The target is a chagasin domain-containing protein (proteinase inhibitor family I42) from Euryarchaeota: MEITINGFWTTKAGDVDPQQSITTPVSDFRFFYQIRHDSKSRQKVITKIFLDEKEISLVHEWLSNDGKETNFFEIESKYRKPGTHSLKFQIFEPVSAAVDAGPGKMIYETDVFNLIYTE

The starting design is a 91-residue minibinder: GPLERFAENLEDKVKEMIKKGASKEDILKAIDEGQKENPSVIINLDIDEKGDIEDVEVVPKMTKEEMFEKRPEIKKEVDEYLEEAARRKRR

The two are predicted to dock like this:
Amino acid sequence: MEITINGFWTTKAGDVDPQQSITTPVSDFRFFYQIRHDSKSRQKVITKIFLDEKEISLVHEWLSNDGKETNFFEIESKYRKPGTHSLKFQIFEPVSAAVDAGPGKMIYETDVFNLIYTE
Amino acid sequence: GPLERFAENLEDKVKEMIKKGASKEDILKAIDEGQKENPSVIINLDIDEKGDIEDVEVVPKMTKEEMFEKRPEIKKEVDEYLEEAARRKRR
């Protein structure tokens, strides 16, 4: 299965390529991303989201057959300080194909994406 | 709608499990059973500084377009940002 993260945007910024930096005010807390895949069957994946190398979110979802999924996560105010932050995404198969027992094999990892918070 | 009600009910169940100190294994089992019942929900687990599950959000799966339709405040914010960005480029 080919799988990537494609498209990244916020409520305060439009779509950007995941290889670009995004600059947004510290009030901006909700971030959207799109998973692209070529799976021909329903498959569950788990996405780990890291802010400044710290895991902040686990997203559990079934991939659809249309090759695109829109997802989001939020950053709590205690983490939203002015300056340059790093974002990274890792996508996993579940430990078991039959049951979700948490992240198993990693099947995709992004480069570090820069998030620049302004006052 | 029925999907939104399912998502709310599953979220409330898992939040109660977290509040009661349920194990990570039990929480994952509950979300797995829920998603097998209705694969059209996405589950976001908030992770605390110790790596433990702190909170949960269960939302209906939707496209970017569906999200803008149901959450017009998000679309308005994006449109305003793009308009401002276009003005900055004209300088």
């Amino acid at each position: 299965m080919e799988i990537t993260i494609n498209g990244f945007w916020t409520t305060k910024a439009g779509d950007v390529d995941p290889q670009q930096s995004i600059t947004t005010p510290v009030s901006d807390f909700r971030f959207f991303y799109q998973i692209r895949h070529d799976s021909k069957s329903r498959q569950k994946v788990i996405t780990k989201i890291f802010l400044d190398e710290k895991e902040i979110s686990l997203v559990h979802e079934w991939l659809s057959n249309d090759g695109k999924e829109t997802n989001f996560f939020e950053i709590e105010s205690k983490y939203r300080k002015p300056g340059t932050h790093s974002l990274k995404f890792q996508i996993f198969e579940p430990v078991s194909a039959a049951v979700d027992a948490g992240p198993g094999k990693m099947i995709y990892e992004t480069d570090v994406f820069n998030l620049i918070y302004t006052e | 709608g029925p999907l939104e009600r399912f998502a709310e009910n599953l979220e409330d169940k898992v939040k109660e499990m977290i509040k009661k100190g349920a194990s990570k294994e039990d929480i994952l089992k509950a979300i797995d059973e829920g998603q097998k019942e209705n694969p059209s929900v996405i589950i976001n687990l908030d992770i605390d500084e110790k790596g433990d599950i702190e909170d949960v959000e269960v939302v209906p799966k939707m496209t970017k377009e569906e999200m803008f339709e149901k959450r017009p405040e998000i679309k308005k914010e994006v449109d305003e940002y793009l308009e401002e960005a276009a003005r900055r480029k004209r300088r």

The binder's first strand pairs with the target backbone at Ile56, Leu58 and His60. Its second helix lies against target Lys44, His60 and the Ala98–Ala101 loop, its second strand covers target Phe72, and its last two helices reach toward target Trp9–Gly14.

All structures and binding effects here are inferred by computation, and none is measured. Each mutant is compared with its parent, the best design so far. Mutations are always in the binder, and target residues are marked as such.

The first mutant is Glu49→Asp + Met62→Leu + Tyr81→Ile. In the parent, Glu49 forms a salt bridge with target Lys54, Met62 grazes target Thr70, and Tyr81 rests on target Lys12, Ala13 and Gly14. The predicted effect on binding is strongly detrimental. No reliable bound arrangement emerges, and the blame can't be divided among the three mutations.

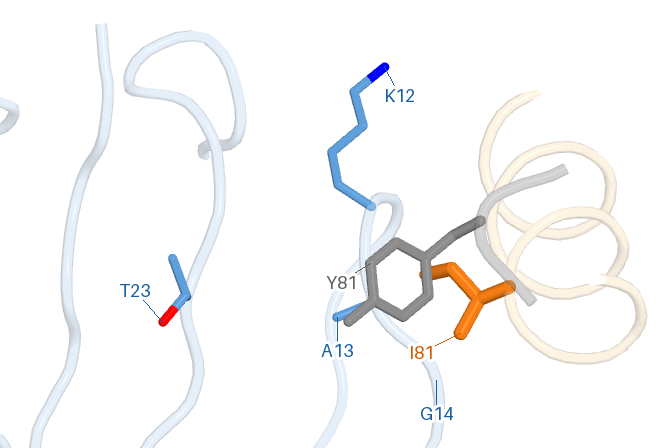
Tyr81→Ile overlaid on the parent's pose, with the old side chain gray, the new one orange, and target Lys12, Ala13, Gly14 and Thr23 blue. Only one of the repeated predictions is pictured each time, with dashes for its possible hydrogen bonds; the text counts only contacts that most of the models share.

Asp32→Val changes a helix residue that pairs with target Lys44, touches target Val99 and Asp100, and hydrogen-bonds to the latter's backbone. This is expected to weaken the complex greatly. The binder can't be placed with confidence, probably because valine supplies neither the charge nor the hydrogen bond.

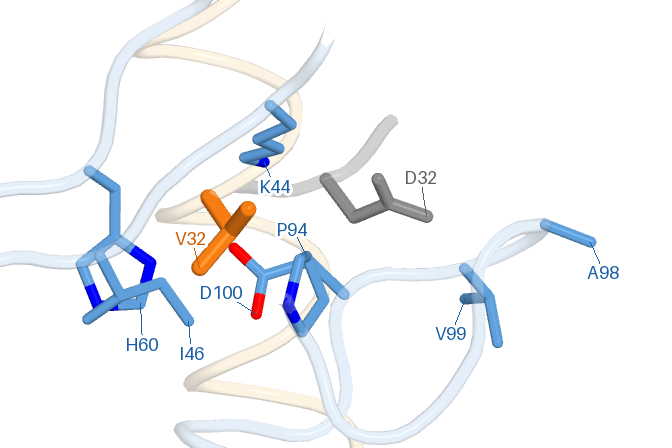
Asp32→Val overlaid on the parent's pose, near target Lys44, Val99 and Asp100.

In Ile31→Lys + Asp48→Ser + Phe68→Tyr, only Ile31 starts with a steady contact, against target His60. The predicted direction for binding is sharply downward. There is no dependable complex to inspect. A charge at a hydrophobic contact is a plausible cause, though this mutant doesn't isolate it.

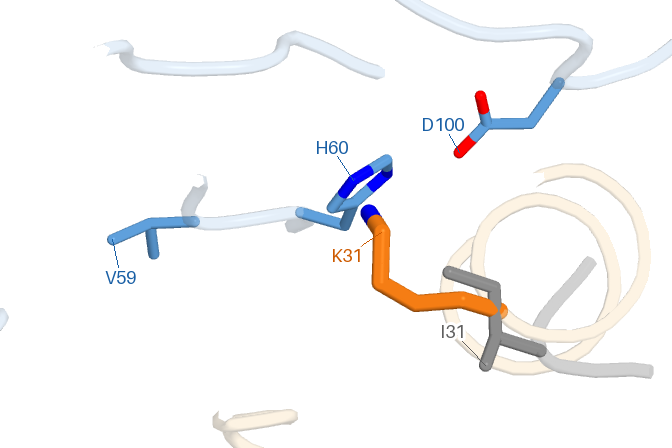
Ile31→Lys overlaid on the parent's pose, near target Val59, His60 and Asp100.

Glu49→Asp alone shortens the loop side chain that pairs with target Lys54. Carrying it, the binder is predicted to attach less firmly. Asp49 keeps both the packing and the salt bridge, so the contacts don't explain the drop.

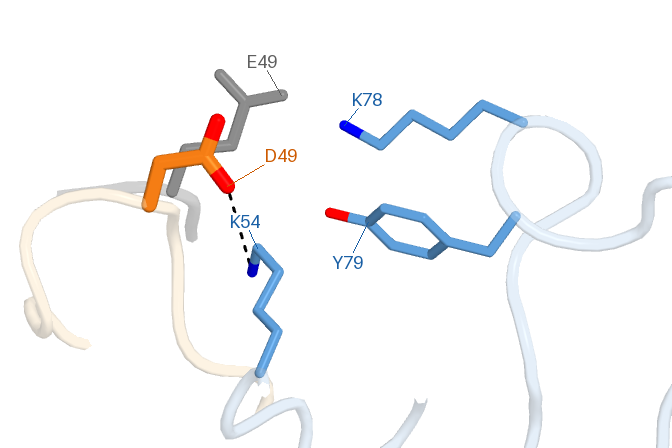
Glu49→Asp with target Lys54, Lys78 and Tyr79.

Pro39→Gly alters the loop before the first strand, where proline sits against target Arg42 and Trp62. The computed effect on binding is very unfavorable, and no clear binding mode remains. Glycine removes the ring and frees the backbone, which likely costs both contact surface and the stiffness that positions the strand.

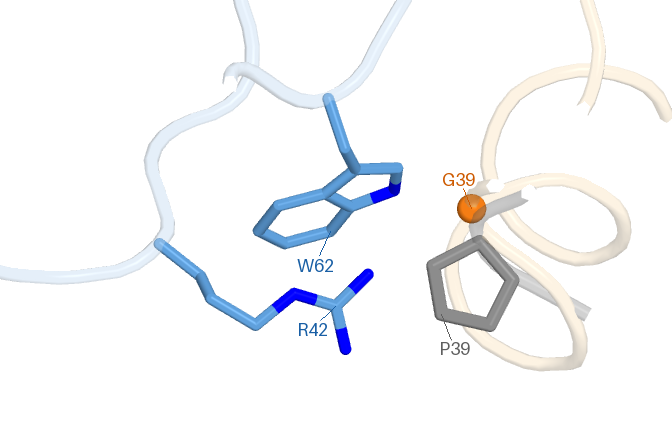
Pro39→Gly overlaid on the parent's pose, beside target Arg42 and Trp62.

Next is Ile42→Thr + Lys61→Leu + Tyr81→Thr. Ile42 touches target Glu61, Lys61 bonds to target Glu69 and the backbone of target Trp62, and Tyr81 covers target Lys12–Gly14. The set is expected to weaken the complex severely. Its placement becomes uncertain. Losing the lysine's salt bridge or the tyrosine's broad ring could matter, but neither is tested separately.

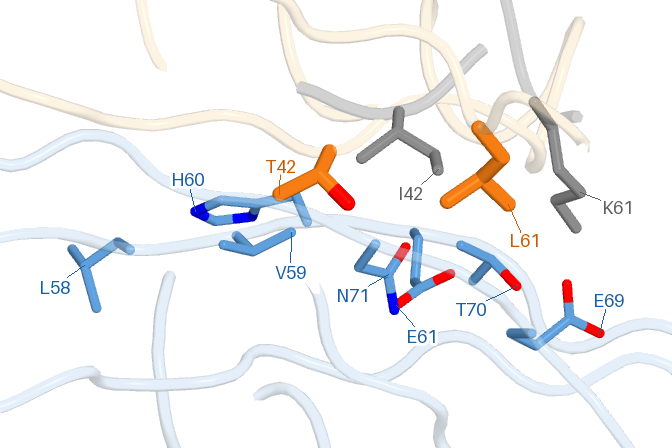
Lys61→Leu and Ile42→Thr overlaid on the parent's pose, near target Glu61, Glu69 and Asn71.

Asp32→Ser + Ile43→Leu changes the partner of target Lys44 and a strand residue whose backbone pairs with target His60. Predicted binding heads steeply downward, with no trustworthy pose. Serine can't form the salt bridge, and leucine favors strands less than isoleucine does, so either could contribute.

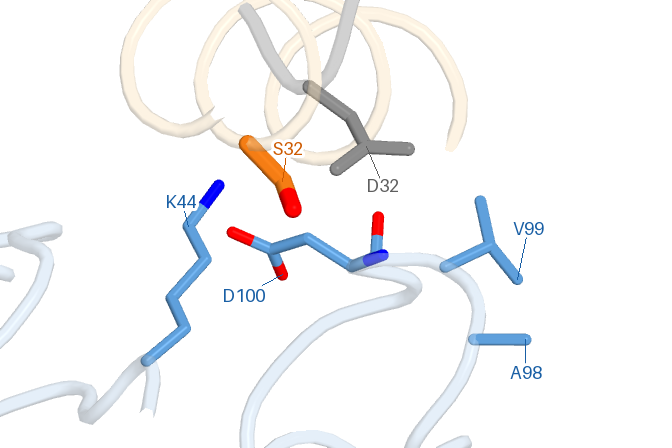
Asp32→Ser overlaid on the parent's pose, near target Lys44 and Ala98–Asp100.

Ile43→Met changes only that strand residue, whose link to target His60 is backbone to backbone. With it, the binder is predicted to hold far less firmly, and it finds no convincing position. Methionine could make the same backbone bond, so the cause may be indirect: beta-branched isoleucine may support the strand or the binder's own core.

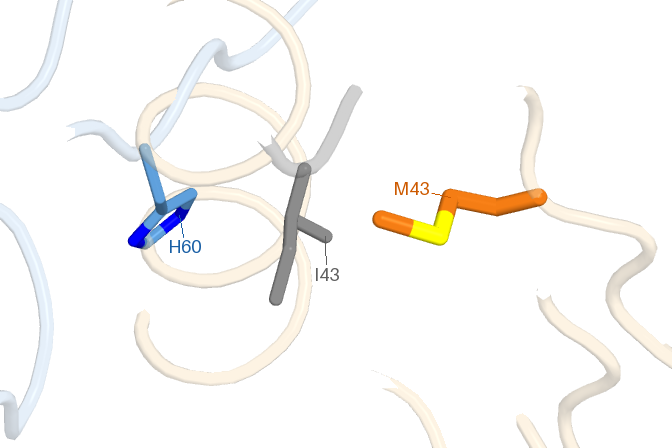
Ile43→Met overlaid on the parent's pose, beside target His60.

Ile31→Lys now appears alone, replacing the side chain that leans on target His60. Its modelled effect on binding is highly detrimental, with no well-defined complex. It is therefore enough to account for the earlier triple mutant that contained it, although that doesn't clear the other two mutations. The spot probably needs a compact nonpolar group.

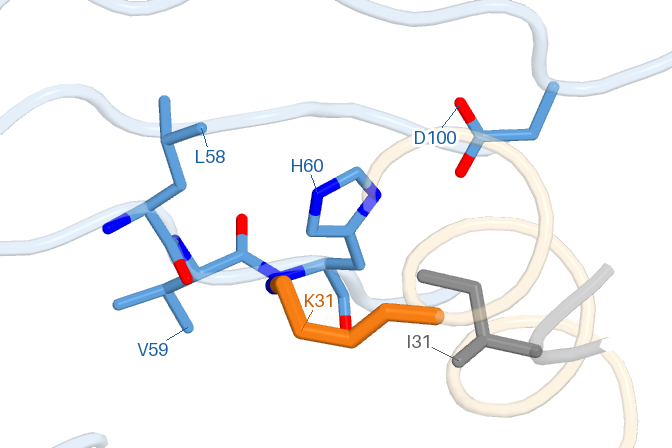
Ile31→Lys overlaid on the parent's pose, near target Leu58, Val59, His60 and Asp100.

Glu57→Ile is on the second strand, where glutamate lies on target Phe72 and close to the like charge of target Glu74. It is expected to strengthen the complex. Ile57 touches both residues. Elsewhere, Leu45 gains a backbone hydrogen bond to target Ser57, and Glu49 a salt bridge with target Lys78. Isoleucine likely relieves the repulsion while giving the aromatic ring a nonpolar neighbor. This mutant becomes the parent.

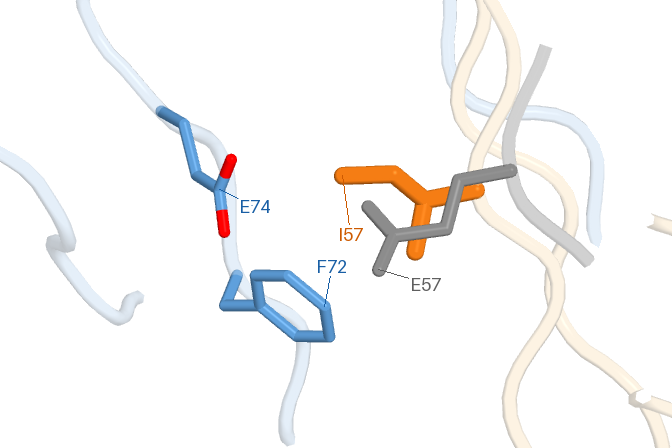
Glu57→Ile with target Phe72 and Glu74.

In Gln35→His + Ser40→Asn, the original glutamine hydrogen-bonds to target Lys44 and the backbone of target His60, and lies against target His60 and Trp62. Ser40 only brushes target Arg42. The computed direction for binding is far downward. His35 bonds to target Arg42 instead and stays on target Trp62, while Asn40 makes no lasting contact. Lys61 gains a bond to target Ser64, but Leu28, Asp32 and Lys36 lose contacts with the target's Ala98–Ala101 loop, suggesting that the helix is less well seated.

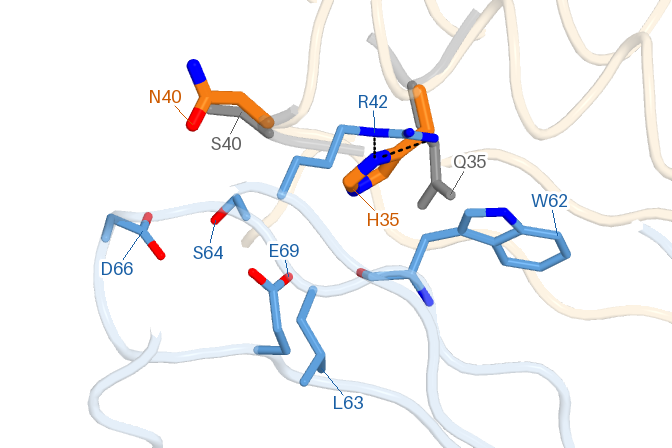
Gln35→His + Ser40→Asn with the parent overlaid on the new pose, near target Arg42, Trp62 and Ser64.

Gln35→His alone replaces the same link to target Lys44 and His60. Carrying it, the binder is expected to attach less firmly, though the drop is smaller than for the pair. His35 touches target His60, Glu61 and Trp62 but makes neither hydrogen bond. Asp32, Lys36 and Tyr81 also lose contacts, with target Asp100, Ala98 and Gly14 respectively. The ring apparently can't reproduce the bonding geometry of glutamine's flexible amide.

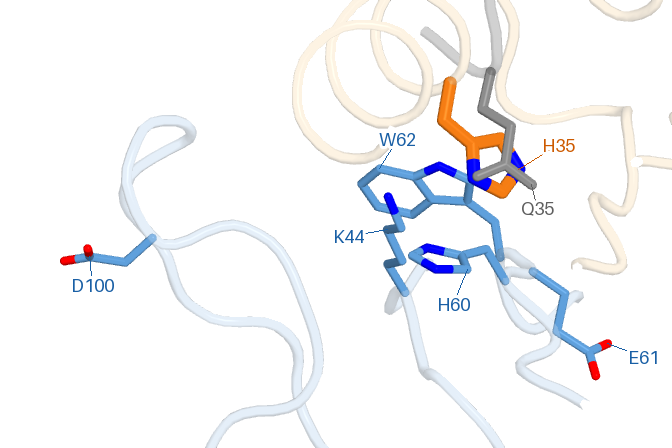
Gln35→His with target Lys44, His60, Glu61 and Trp62.

Leu45→Asp + Glu49→Leu + Lys64→Asn spans the interface. In this parent, Leu45 bonds through its backbone to target Ser57 and Leu58 and touches target His60, Glu49 engages target Lys78 and Tyr79, and Lys64 contacts target Trp9, Val16 and Asp17. The predicted effect on binding is severely detrimental, leaving no credible pose. Placing a charge in the paired strand while removing salt bridges offers several possible causes.

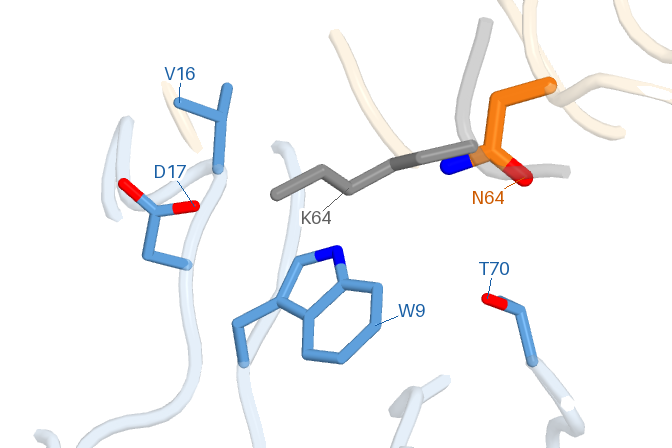
Lys64→Asn overlaid on the parent's pose, near target Trp9, Val16, Asp17 and Thr70.

Arg71→Phe + Glu77→Gly replaces a loop arginine near the like charge of target Arg30 and a helix glutamate resting on target Lys12. The pair is expected to strengthen the complex. Phe71 nestles against target Arg30, Phe32 and Phe72, while Gly77 has no steady contact. Met67 gains target Thr70, and Leu45 loses its bond to target Ser57. Trading repulsion for aromatic packing is a plausible explanation, though neither mutation is isolated. Both are carried forward.

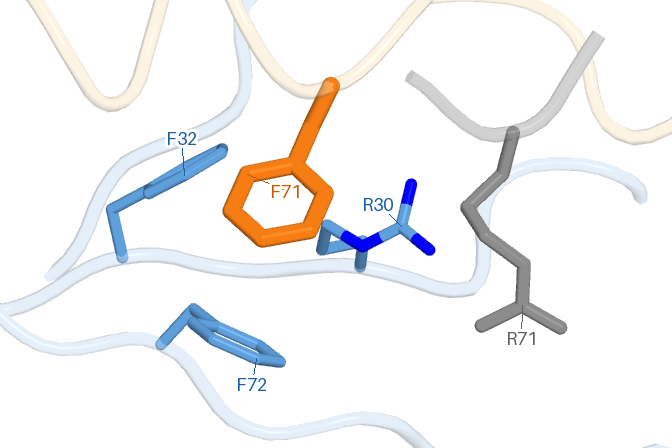
Arg71→Phe with the parent overlaid on the new pose, beside target Arg30, Phe32 and Phe72.

Asp32→Val returns on the new parent, where aspartate still bonds to target Lys44 and the backbone of target Asp100 but also sits near the latter's negative charge. Predicted binding again goes sharply downward, without a reliable pose. The polar bonds seem to be worth much more than any relief from repulsion.

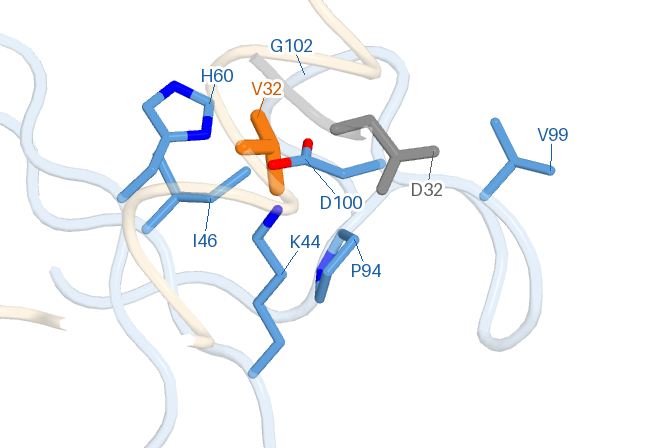
Asp32→Val overlaid on the parent's pose, near target Lys44, Val99, Asp100 and Gly102.

Ile31→Phe puts an aromatic ring where isoleucine meets target His60. With it, the binder is predicted to attach far less firmly, and its placement is uncertain. Since lysine also fares badly here, the position probably selects for shape as well as nonpolar character.

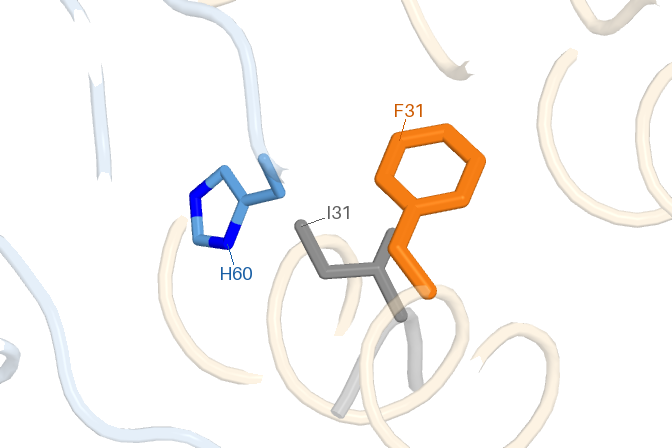
Ile31→Phe beside target His60.

In Asp46→Lys + Lys64→Leu + Ile74→Asn, Asp46 starts near the like charge of target Glu76, and Ile74 skims target Lys12. Lys64 touches target Trp9 and Thr70 and bonds to target Asp17 and the backbone of target Val16. The computed effect on binding is favorable. Lys46 forms a salt bridge with target Glu74, and Asn74 hydrogen-bonds to target Thr11. Leu64 gives up the lysine's bonds but keeps its packing and adds a backbone hydrogen bond to target Thr70. Elsewhere, Phe68 reaches target Phe32, Tyr81 reaches target Val16, and Arg88 pairs with target Asp17. Better charge matching and closer packing may both help, but the credit belongs to the set, which becomes the parent.

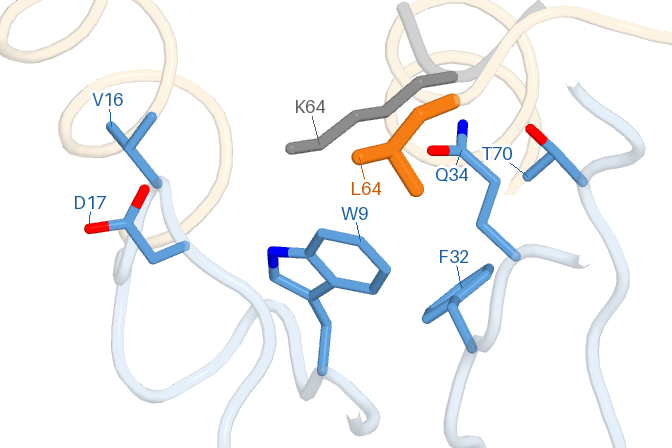
Lys64→Leu with target Trp9, Val16, Asp17 and Thr70.

Phe68→Tyr adds a hydroxyl to a ring that now lies against target Trp9, Thr11 and Phe32. It is expected to leave the strength of the complex about unchanged. Tyr68 hydrogen-bonds to target Trp9 and still touches the other two, and Gly77 gains a backbone bond with target Thr11, but Arg88 loses its salt bridge with target Asp17. The gains and losses may cancel, and the parent stays.

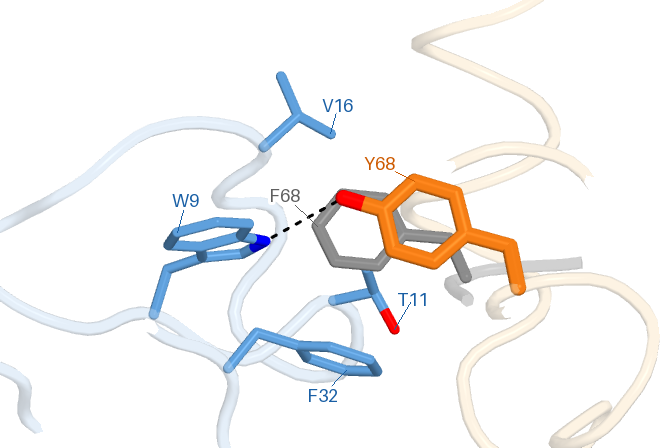
Phe68→Tyr with target Trp9, Thr11, Val16 and Phe32.

The best design overall carries Asp46→Lys + Glu57→Ile + Lys64→Leu + Arg71→Phe + Ile74→Asn + Glu77→Gly. It has a confidently modelled interface and is predicted to bind far better than the starting design.

Its sequence is: GPLERFAENLEDKVKEMIKKGASKEDILKAIDEGQKENPSVIINLKIDEKGDIEDVIVVPKMTLEEMFEKFPENKKGVDEYLEEAARRKRR

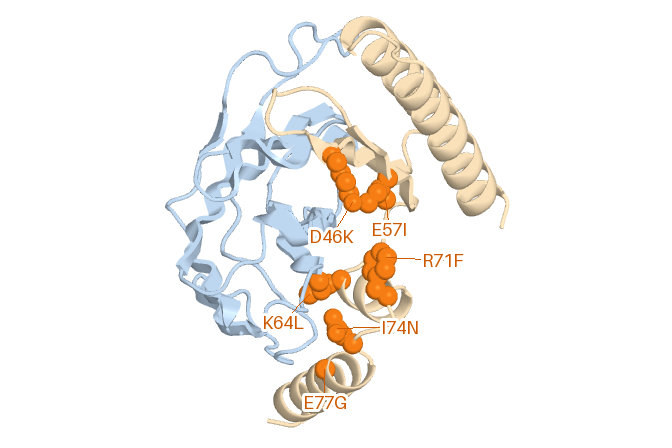
The final complex, with the target pale blue, the binder pale orange, and side chains that differ from the start as orange spheres.

For this target, the predictions favor a binder strand whose positions 43, 45 and 47 pair with the backbone of target His60, Leu58 and Ile56. Around it, they favor isoleucine at 31 and 43, an aspartate at 32 and a glutamine at 35 to engage target Lys44, proline at 39 against target Arg42 and Trp62, and glutamate over aspartate at 49. They disfavor charge or bulk at 31, loss of the carboxylate at 32, and glycine at 39. Even mild-looking swaps at 35 and 43 are predicted to be costly.

The predicted gains all come from mutants that remove a like-charge pairing by replacing a residue with no salt bridge or hydrogen bond to the target. The clearest case is nonpolar Ile57 over target Phe72. Supported only in combination are an aromatic ring at 71 against target Arg30, Phe32 and Phe72, a positive charge at 46 facing target Glu74, leucine at 64 on target Trp9, and an amide at 74 for target Thr11. Position 68 accepts phenylalanine or tyrosine about equally. Before removing a charge that looks repulsive, check what else it does: binder Asp32 sits near target Asp100, yet the predictions strongly favor keeping it.